# Fitting a minibinder to a Mesorhizobium ABC-three component protein

How does a small protein hold on to a surface that is both greasy and charged? The site here mixes leucines, isoleucines and phenylalanines with lysines and polar side chains, spread over helices and loops. A binder has to cover the hydrophobic groups without leaving the polar ones short of partners.

The target is an ABC-three component systems C-terminal domain-containing protein from an unclassified Mesorhizobium, and the binder is an 87-residue helical miniprotein. None of these binders has been made or tested, so every structure and outcome is computed.

Target sequence: MSQVAVLIEKLNAQIQSGEQVDSFIDALQMFVDHREDEEIVGLEDKLAYVGRSDEIKSALKKKELFQKKLMALEPFSSAQKIFAIFLSRIHEVFEAHIMHNGQALDRTSVECVVEEKIINPTIAEIDASVGSDHLLITHTLIKGMIFWLADRCWVRWH

Starting binder: SSDEEKRRNVERLIRELRRLLRRAPPSEKGYIRYLIRILERKLRTGDYEGYGFEEEGFKFLLSLIDRYEKGEISPSIFLFKMLINIL

Predicted structure:
Amino acid sequence: MSQVAVLIEKLNAQIQSGEQVDSFIDALQMFVDHREDEEIVGLEDKLAYVGRSDEIKSALKKKELFQKKLMALEPFSSAQKIFAIFLSRIHEVFEAHIMHNGQALDRTSVECVVEEKIINPTIAEIDASVGSDHLLITHTLIKGMIFWLADRCWVRWH
Amino acid sequence: SSDEEKRRNVERLIRELRRLLRRAPPSEKGYIRYLIRILERKLRTGDYEGYGFEEEGFKFLLSLIDRYEKGEISPSIFLFKMLINIL
């Protein structure tokens, strides 16, 4: 059983019992804190810089959807841990495969990395159904996390 | 999809979750009640923002219920997927 599957079972138990926490755990708080060391700041400017202005409205909506889910589930420590694992994975993949010293990969190459190294593994980890599952809503959630991290200067496409 | 159509979709999801609640083991009842409370709040506020209330999302949630009933997904994954799609 994966670490995420264990946390999902704990989340179900926490919701049933009413056990709650008042604050972010350290691992999640790290991402909540905005980094200060990037030249291009903010989701809209980052997308425009790499020629993705057509995505700005959709990206803002997806970021807000994730923010709402984070706020709704924040009282449950297991949900915070699940999100921290996903956010950490996204950050590590961007650092290893996407972020360059001032040069952006082309859009298709970036999306291939995102699909294969972030979205597909995350879906596989939380998709324990036999055979098939519709992945569209999970895809939207993961994209929202990417855009949320970009807005807080944890990831960039350049 | 109109707000009236979304309201009917939410009402359908509540009916399906109440049906599941009657048969669910004790370890799952509290979680299913929590999902129902989220949906009931959305009916009261008229807040149908989110994927799960568009036609494609609604069909996906119904398919999750069907797969759960057929034993094709674990209860914990089913409940988590329902949760992230209705918030």

Each design edits the baseline, meaning the best binder so far, and is compared with it. Edited residues always belong to the binder.

1. Does Pro75 to Ile improve binding over the baseline? No, predicted binding declines sharply. Pro75 sits at the start of the binder's fourth helix and has no steady contact with the target. With isoleucine there, the binder has no reliable modelled position. The contacts don't explain this, and the edit is dropped.

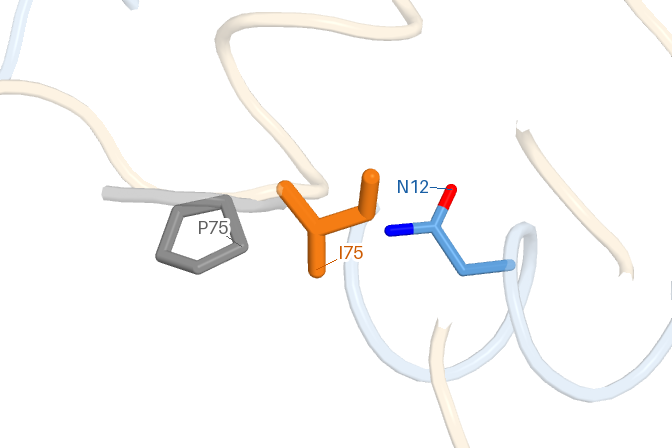
Pro75 to Ile, laid onto the earlier pose near the target's Asn12, with the old side chain gray, the new one orange and target residues blue. Here and below, any dashes link polar atoms that lie close in one sampled model; the text follows the consensus of the predictions, so the two can differ.

2. What would you expect from Ile73 to Asn with Leu87 to Phe? Expect much weaker binding. Ile73 is a loop residue with no lasting target contact, while Leu87, at the binder's tail, rests on the target's Ala72 and Leu73. The edited binder finds no convincing pose. An aromatic ring may fit that spot poorly, but either edit could be responsible, and neither is kept.

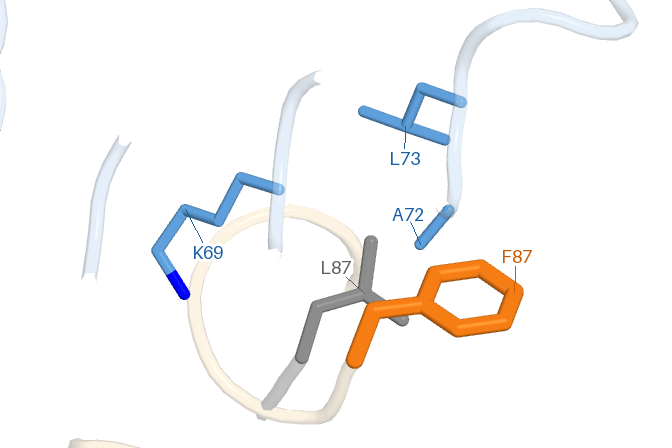
Leu87 to Phe beside the target's Lys69, Ala72 and Leu73.

3. Would Ser74 to Asn make the binder better? Probably, yes: predicted binding improves. Neither side chain makes steady contact with the target from this loop, so the contacts offer no explanation. Both residues commonly cap the start of a helix, and asparagine may suit the entry to the fourth helix better. Asn74 joins the baseline.

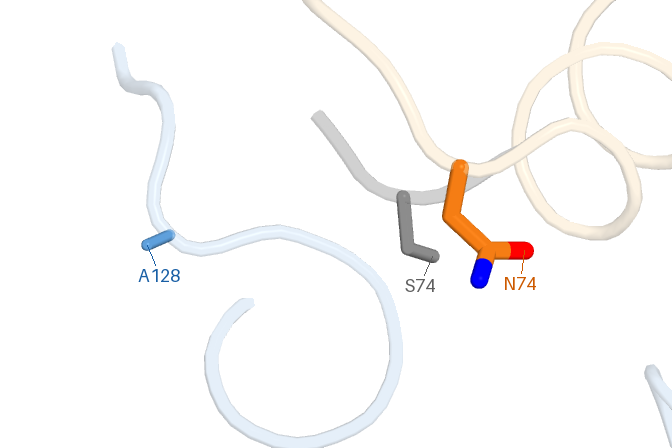
Ser74 to Asn, with the target's Ala128.

4. Do Glu49 to Asp and Leu87 to Ala make a better binder? No, a far worse one in the prediction. In the baseline, loop residue Glu49 forms a salt bridge with the target's Lys68, and Leu87 covers the target's Ala72 and Leu73. Aspartate keeps the charge on a shorter arm, while alanine removes most of a hydrophobic side chain. No dependable pose results, and both edits are discarded.

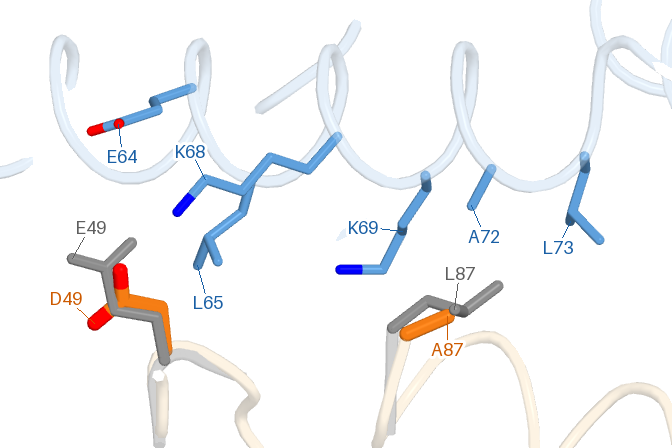
Glu49 to Asp and Leu87 to Ala, laid onto the earlier pose by the target's Lys68, Ala72 and Leu73.

5. With Tyr34 to Phe, Phe80 to Tyr and Lys81 to Tyr, does the binder hold on more or less avidly? About equally, by prediction. In the second helix, Phe34 keeps the tyrosine's contacts with the target's Ile15 and Phe76. In the fourth, Tyr80 still touches the target's Ile8 but exchanges Leu11 and Ile82 for Ile126. Position 81 gives up a salt bridge to the target's Asp127, instead lying against Ile126, Val130 and His134 and hydrogen bonding to the histidine. The binder's Ile84 loses contact with the target's Lys69 and Phe83. Gains and losses may cancel, and the baseline stays.

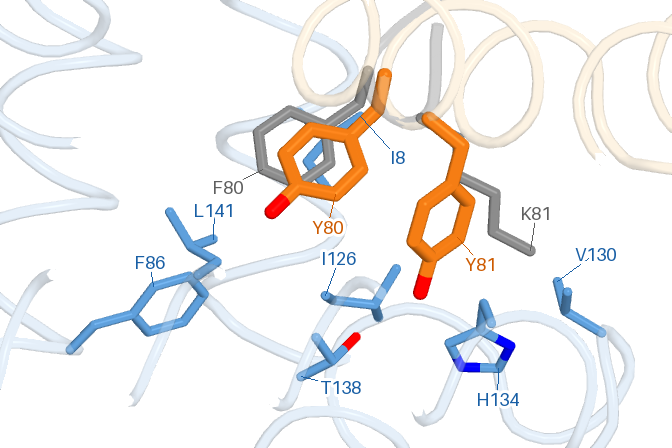
Phe80 to Tyr and Lys81 to Tyr among the target's Ile8, Ile126, Val130 and His134.

6. Should Asp47 to Ser, Glu49 to Pro and Phe80 to Ile count as a gain in binding? No, the model shows a large loss, with no clear binding position. Asp47, in a loop, has no steady target contact. Proline cannot replace Glu49's salt bridge to the target's Lys68, and isoleucine is smaller than the ring that meets the target's Ile8, Leu11 and Ile82. Any of the three could contribute, and none is kept.

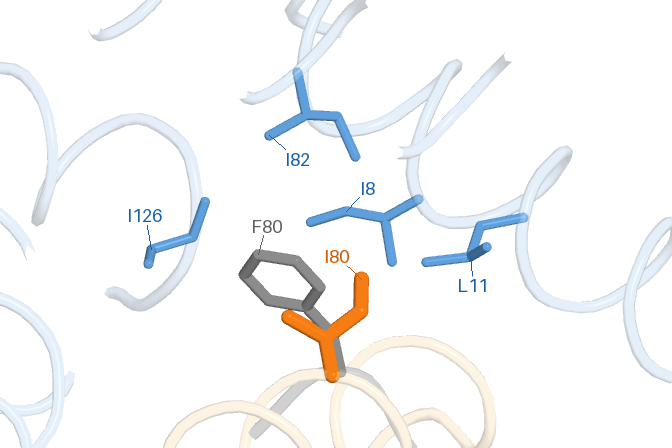
Phe80 to Ile, laid onto the earlier pose among the target's Ile8, Leu11, Ile82 and Ile126.

7. Is binding improved by Tyr31 to Ser, Tyr34 to Trp and Ser76 to Ile? No, computed binding falls steeply. The baseline's two second-helix tyrosines lie across the target's Asn12, Ile15 and Phe76, while Ser76 sits against the target's Glu9. The edits shrink one side chain and enlarge two, leaving no trustworthy pose. Lost packing and crowding are both plausible causes, and all three edits are dropped.

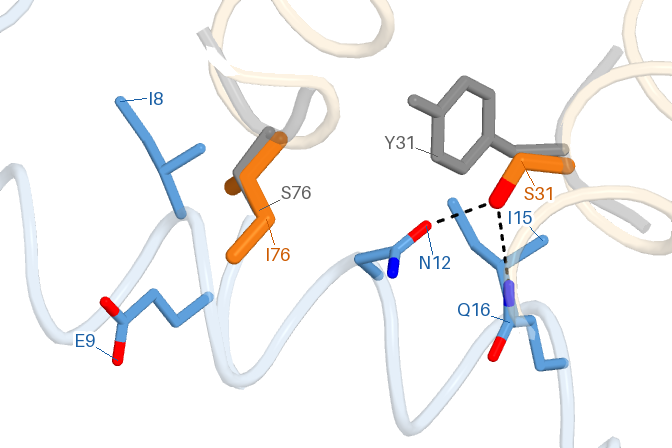
Tyr31 to Ser and Ser76 to Ile near the target's Glu9, Asn12 and Ile15.

8. What should we expect from Asp47 to Asn, Phe60 to Trp and Leu87 to Phe? Much weaker binding is likely. Asp47 loses its charge but has no steady partner on the target. Phe60, in the third helix, meets the target's Asp133 and Ile137, and Leu87 meets its Ala72 and Leu73. With both enlarged, the modelled binder fails to settle. Phe87 again accompanies a loss, though never on its own. The baseline stands.

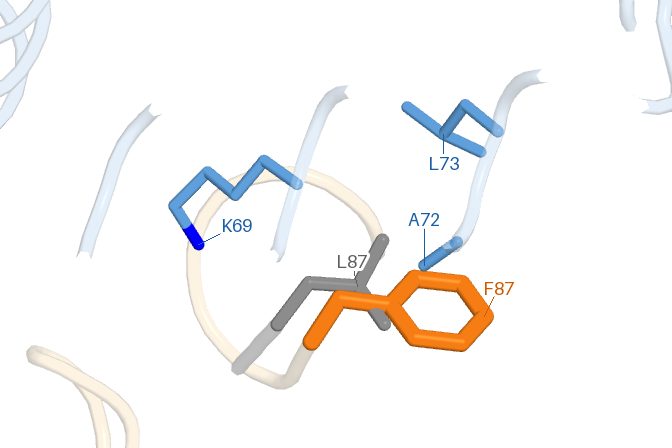
Leu87 to Phe next to the target's Lys69, Ala72 and Leu73.

9. Would Tyr31 to Val with Tyr51 to Pro make the binder better? Probably, yes, and by a large predicted margin. Val31 keeps the contacts with the target's Asn12 and Ile15 and adds a backbone hydrogen bond to Gln16. Loop position 51 moves from the target's Leu136 to Thr140, and the binder's Ile84 now reaches the target's Leu141. Shedding two bulky rings may let the binder sit closer, and proline may stiffen the loop. The edits share the credit, and both carry forward.

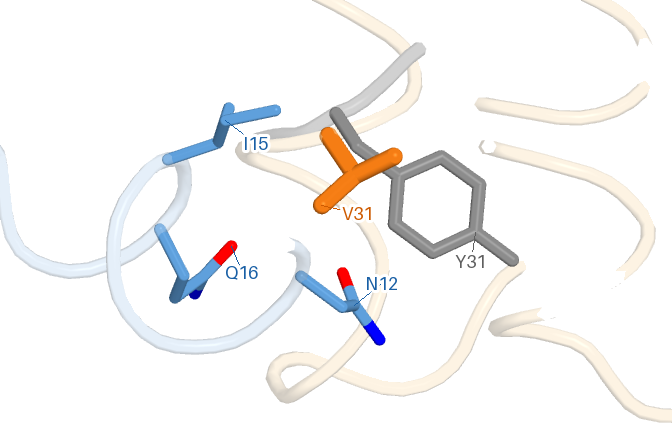
Tyr31 to Val beside the target's Asn12, Ile15 and Gln16.

10. Do Val31 to Met, Ser76 to Asn and Ile77 to Phe make a better binder? No, the prediction is for a much worse one. All three positions face the same stretch of target helix: Val31 meets Asn12, Ile15 and Gln16, Ser76 touches Ile8 and Glu9 and hydrogen bonds to Asn12, and Ile77 rests on Ile8. Every replacement is larger, so crowding may be why no stable pose emerges. None is kept.

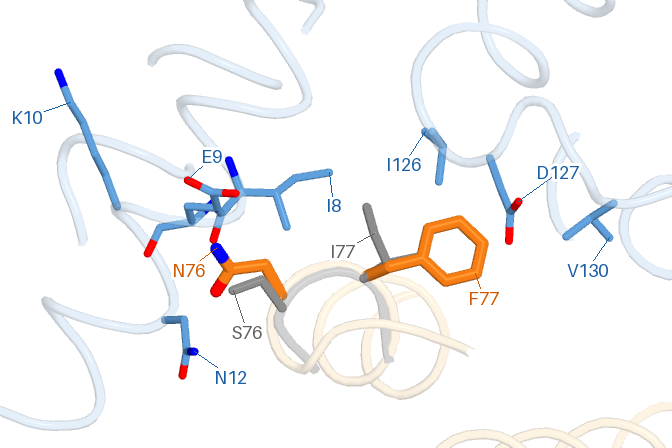
Ser76 to Asn and Ile77 to Phe, laid onto the earlier pose near the target's Ile8, Glu9 and Asn12.

11. Does Ile84 to Met bind more or less avidly than the baseline? More avidly, the model predicts. From the fourth helix, Met84 retains the contacts with the target's Phe83 and Leu141, and adds packing and a backbone hydrogen bond with Lys69. The binder's Gly30 loses a backbone hydrogen bond to the target's Gln16. A longer, flexible side chain seems to fill this hydrophobic spot better than a branched one. Met84 enters the baseline.

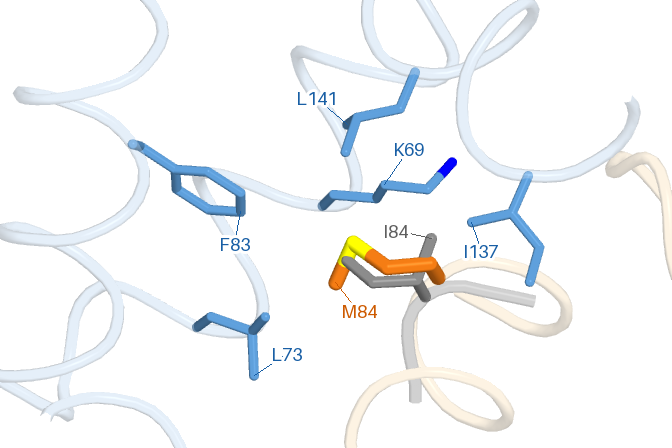
Ile84 to Met among the target's Lys69, Leu73, Phe83 and Leu141.

12. Should Leu87 to Ala, by itself, count as a gain in binding? No, it brings a large predicted loss. Leucine spans the target's Lys69, Ala72 and Leu73, and trimming it to a methyl group leaves no credible pose. The binder's tail appears to be an anchor, and this edit may be enough to account for design 4. Leu87 stays.

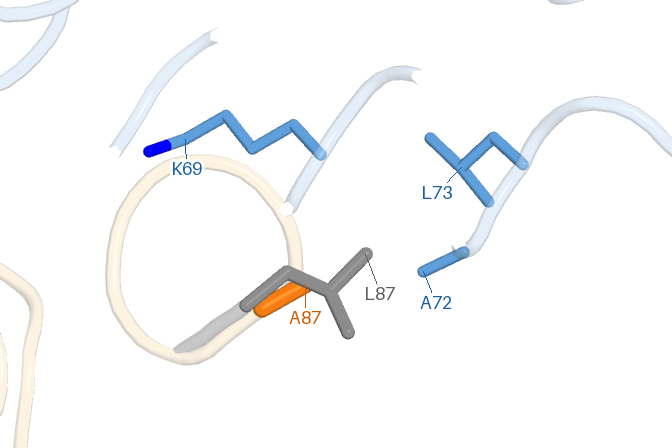
Leu87 to Ala, laid onto the earlier pose beside the target's Lys69, Ala72 and Leu73.

13. Does Ser76 to Ala improve on the baseline? No, predicted binding is on a par. Alanine keeps the packing against the target's Ile8, Glu9 and Asn12 but cannot make serine's hydrogen bond to Asn12. Elsewhere, the binder's Pro26, Gly30 and Val31 gain backbone hydrogen bonds with the target's Gln16, while contacts with its Ile8, Ile137 and Thr140 slip away from other binder residues. The hydroxyl looks dispensable, but the baseline is unchanged.

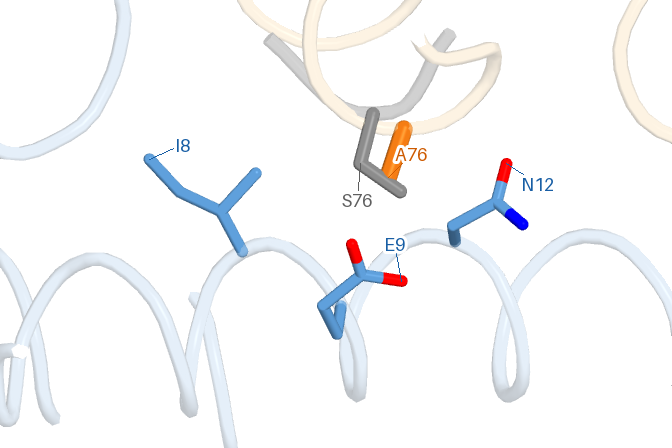
Ser76 to Ala facing the target's Ile8, Glu9 and Asn12.

14. What would you expect from Val31 to Lys? Expect far weaker binding. Valine lies against the target's Gln16 in this baseline, and with lysine the model cannot place the binder reliably. A long, charged side chain probably sits badly at this close approach between helices. Val31 remains.

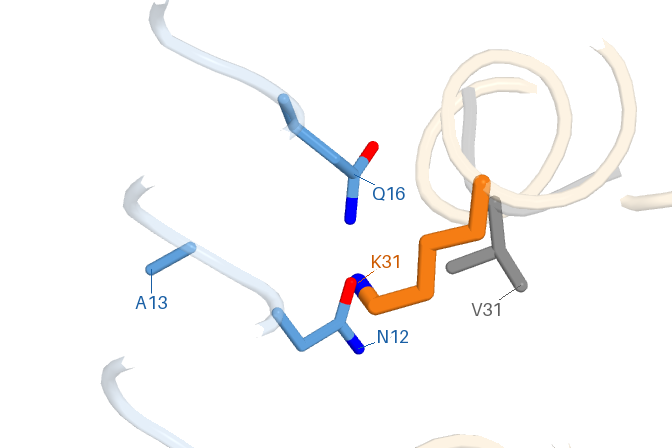
Val31 to Lys, laid onto the earlier pose by the target's Asn12, Ala13 and Gln16.

15. Would Phe80 to Tyr alone make the binder better? Probably not; it looks far worse, with no convincing pose. The baseline's ring sits among the target's Ile8, Ile82 and Ile126, where an added hydroxyl could be buried without a partner. Yet design 5 tolerates Tyr80 with other edits on an earlier baseline, so the cost seems to depend on its surroundings. Phe80 stays.

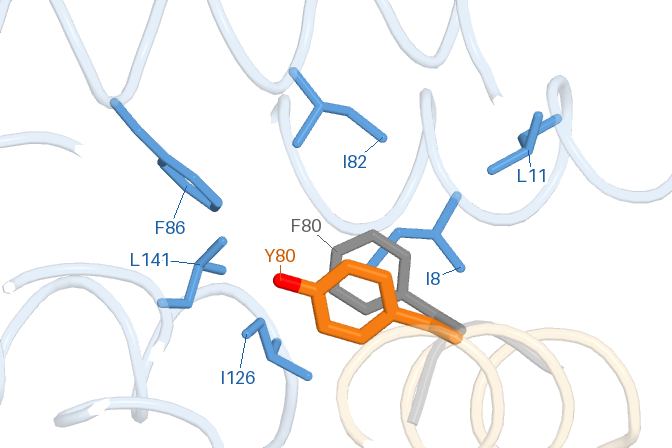
Phe80 to Tyr, laid onto the earlier pose among the target's Ile8, Leu11, Ile82 and Ile126.

16. Does Glu56 to Leu make this a better binder? No, a worse one by prediction. This third-helix position only grazes the target's Leu136, before and after, so the greasier side chain finds little to bury. The binder's Leu87 also loses contact with the target's Lys69. The local contacts don't explain the decline, and the edit is dropped.

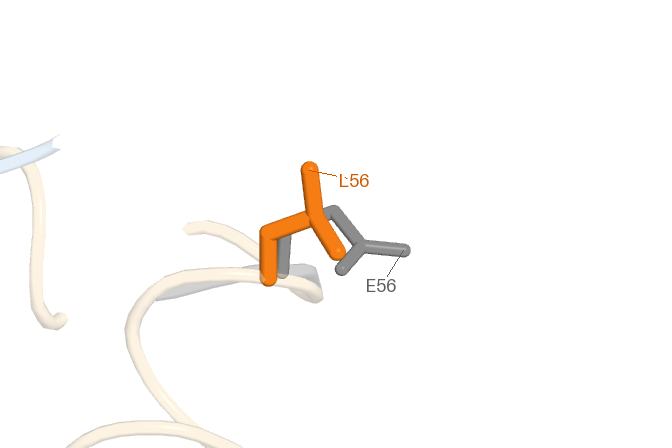
Glu56 to Leu, with no target residue close enough to draw.

17. With Glu49 to Asp, Pro75 to Ile and Ser76 to Ala, is binding more or less avid? More avid, the model predicts, and the pose shifts. Where Glu49 pairs with the target's Lys61, Asp49 pairs with both Lys61 and Lys68 and touches Leu65. Pro75 only brushes the target's Asn12, whereas Ile75 packs against Ile15. Ala76 meets the target's Leu11 and Asn12, giving up Ile8, Glu9 and the hydrogen bond. The binder's Ser27 and Glu28 gain hydrogen bonds to the target's Gln16, while its Tyr34, Pro51 and Phe60 let go of the target's Ile15, Thr140 and Ile137, respectively. Each edit appears earlier without a gain, so the benefit may depend on the combination or the changed baseline. All three are kept.

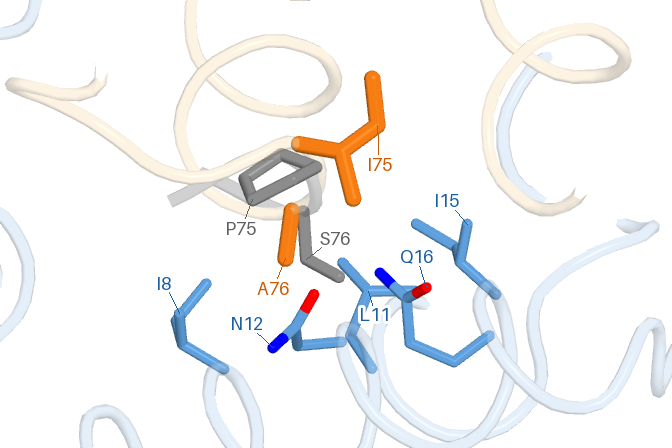
Pro75 to Ile and Ser76 to Ala by the target's Leu11, Asn12 and Ile15, with the old binder laid onto the new pose.

Design 17 is the best overall, with a confidently modelled interface and far better predicted binding than the start. It carries Val31, Asp49, Pro51, Asn74, Ile75, Ala76 and Met84.

Final binder: SSDEEKRRNVERLIRELRRLLRRAPPSEKGVIRYLIRILERKLRTGDYDGPGFEEEGFKFLLSLIDRYEKGEINIAIFLFKMLMNIL

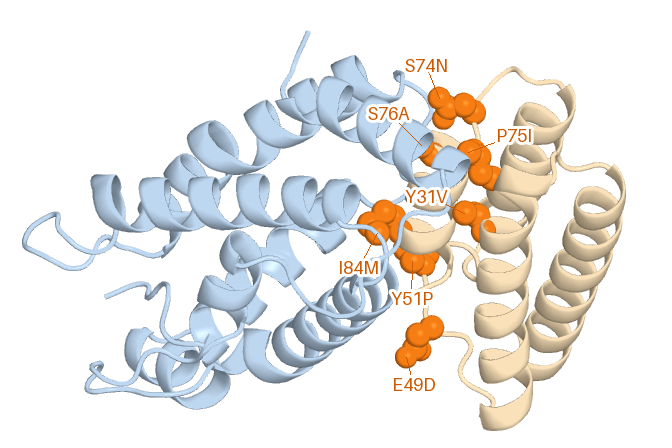
The whole final complex, with the target pale blue, the binder pale orange and side chains that differ from the start as orange spheres.

So what does this target want? The predictions favor a hydrophobic face along the binder's fourth helix and tail: Phe80 against the target's Ile8 and Phe83, flexible Met84 reaching its Leu73, Phe83 and Leu141, and Leu87 alongside its Lys68 and Lys69. Facing the target's Asn12 and Ile15, they favor compact side chains at binder positions 31 and 76. Pro51 and Phe60 cover the target's loop around Leu136.

Around that core, the favored model matches charges and polar groups. The binder's Asp47 and Asp49 meet the target's lysines, Arg67 pairs with the target's Asp133, and Ser27 and Glu28 hydrogen bond to its Gln16.

The predictions argue against shortening Leu87, putting lysine at 31, adding a hydroxyl to Phe80 by itself, or placing leucine at the peripheral position 56. Extra bulk at 76 and 87 also looks risky, though it appears only in combinations. Isoleucine at 75 is favored only in context, with Asp49 and Ala76 in the shifted pose.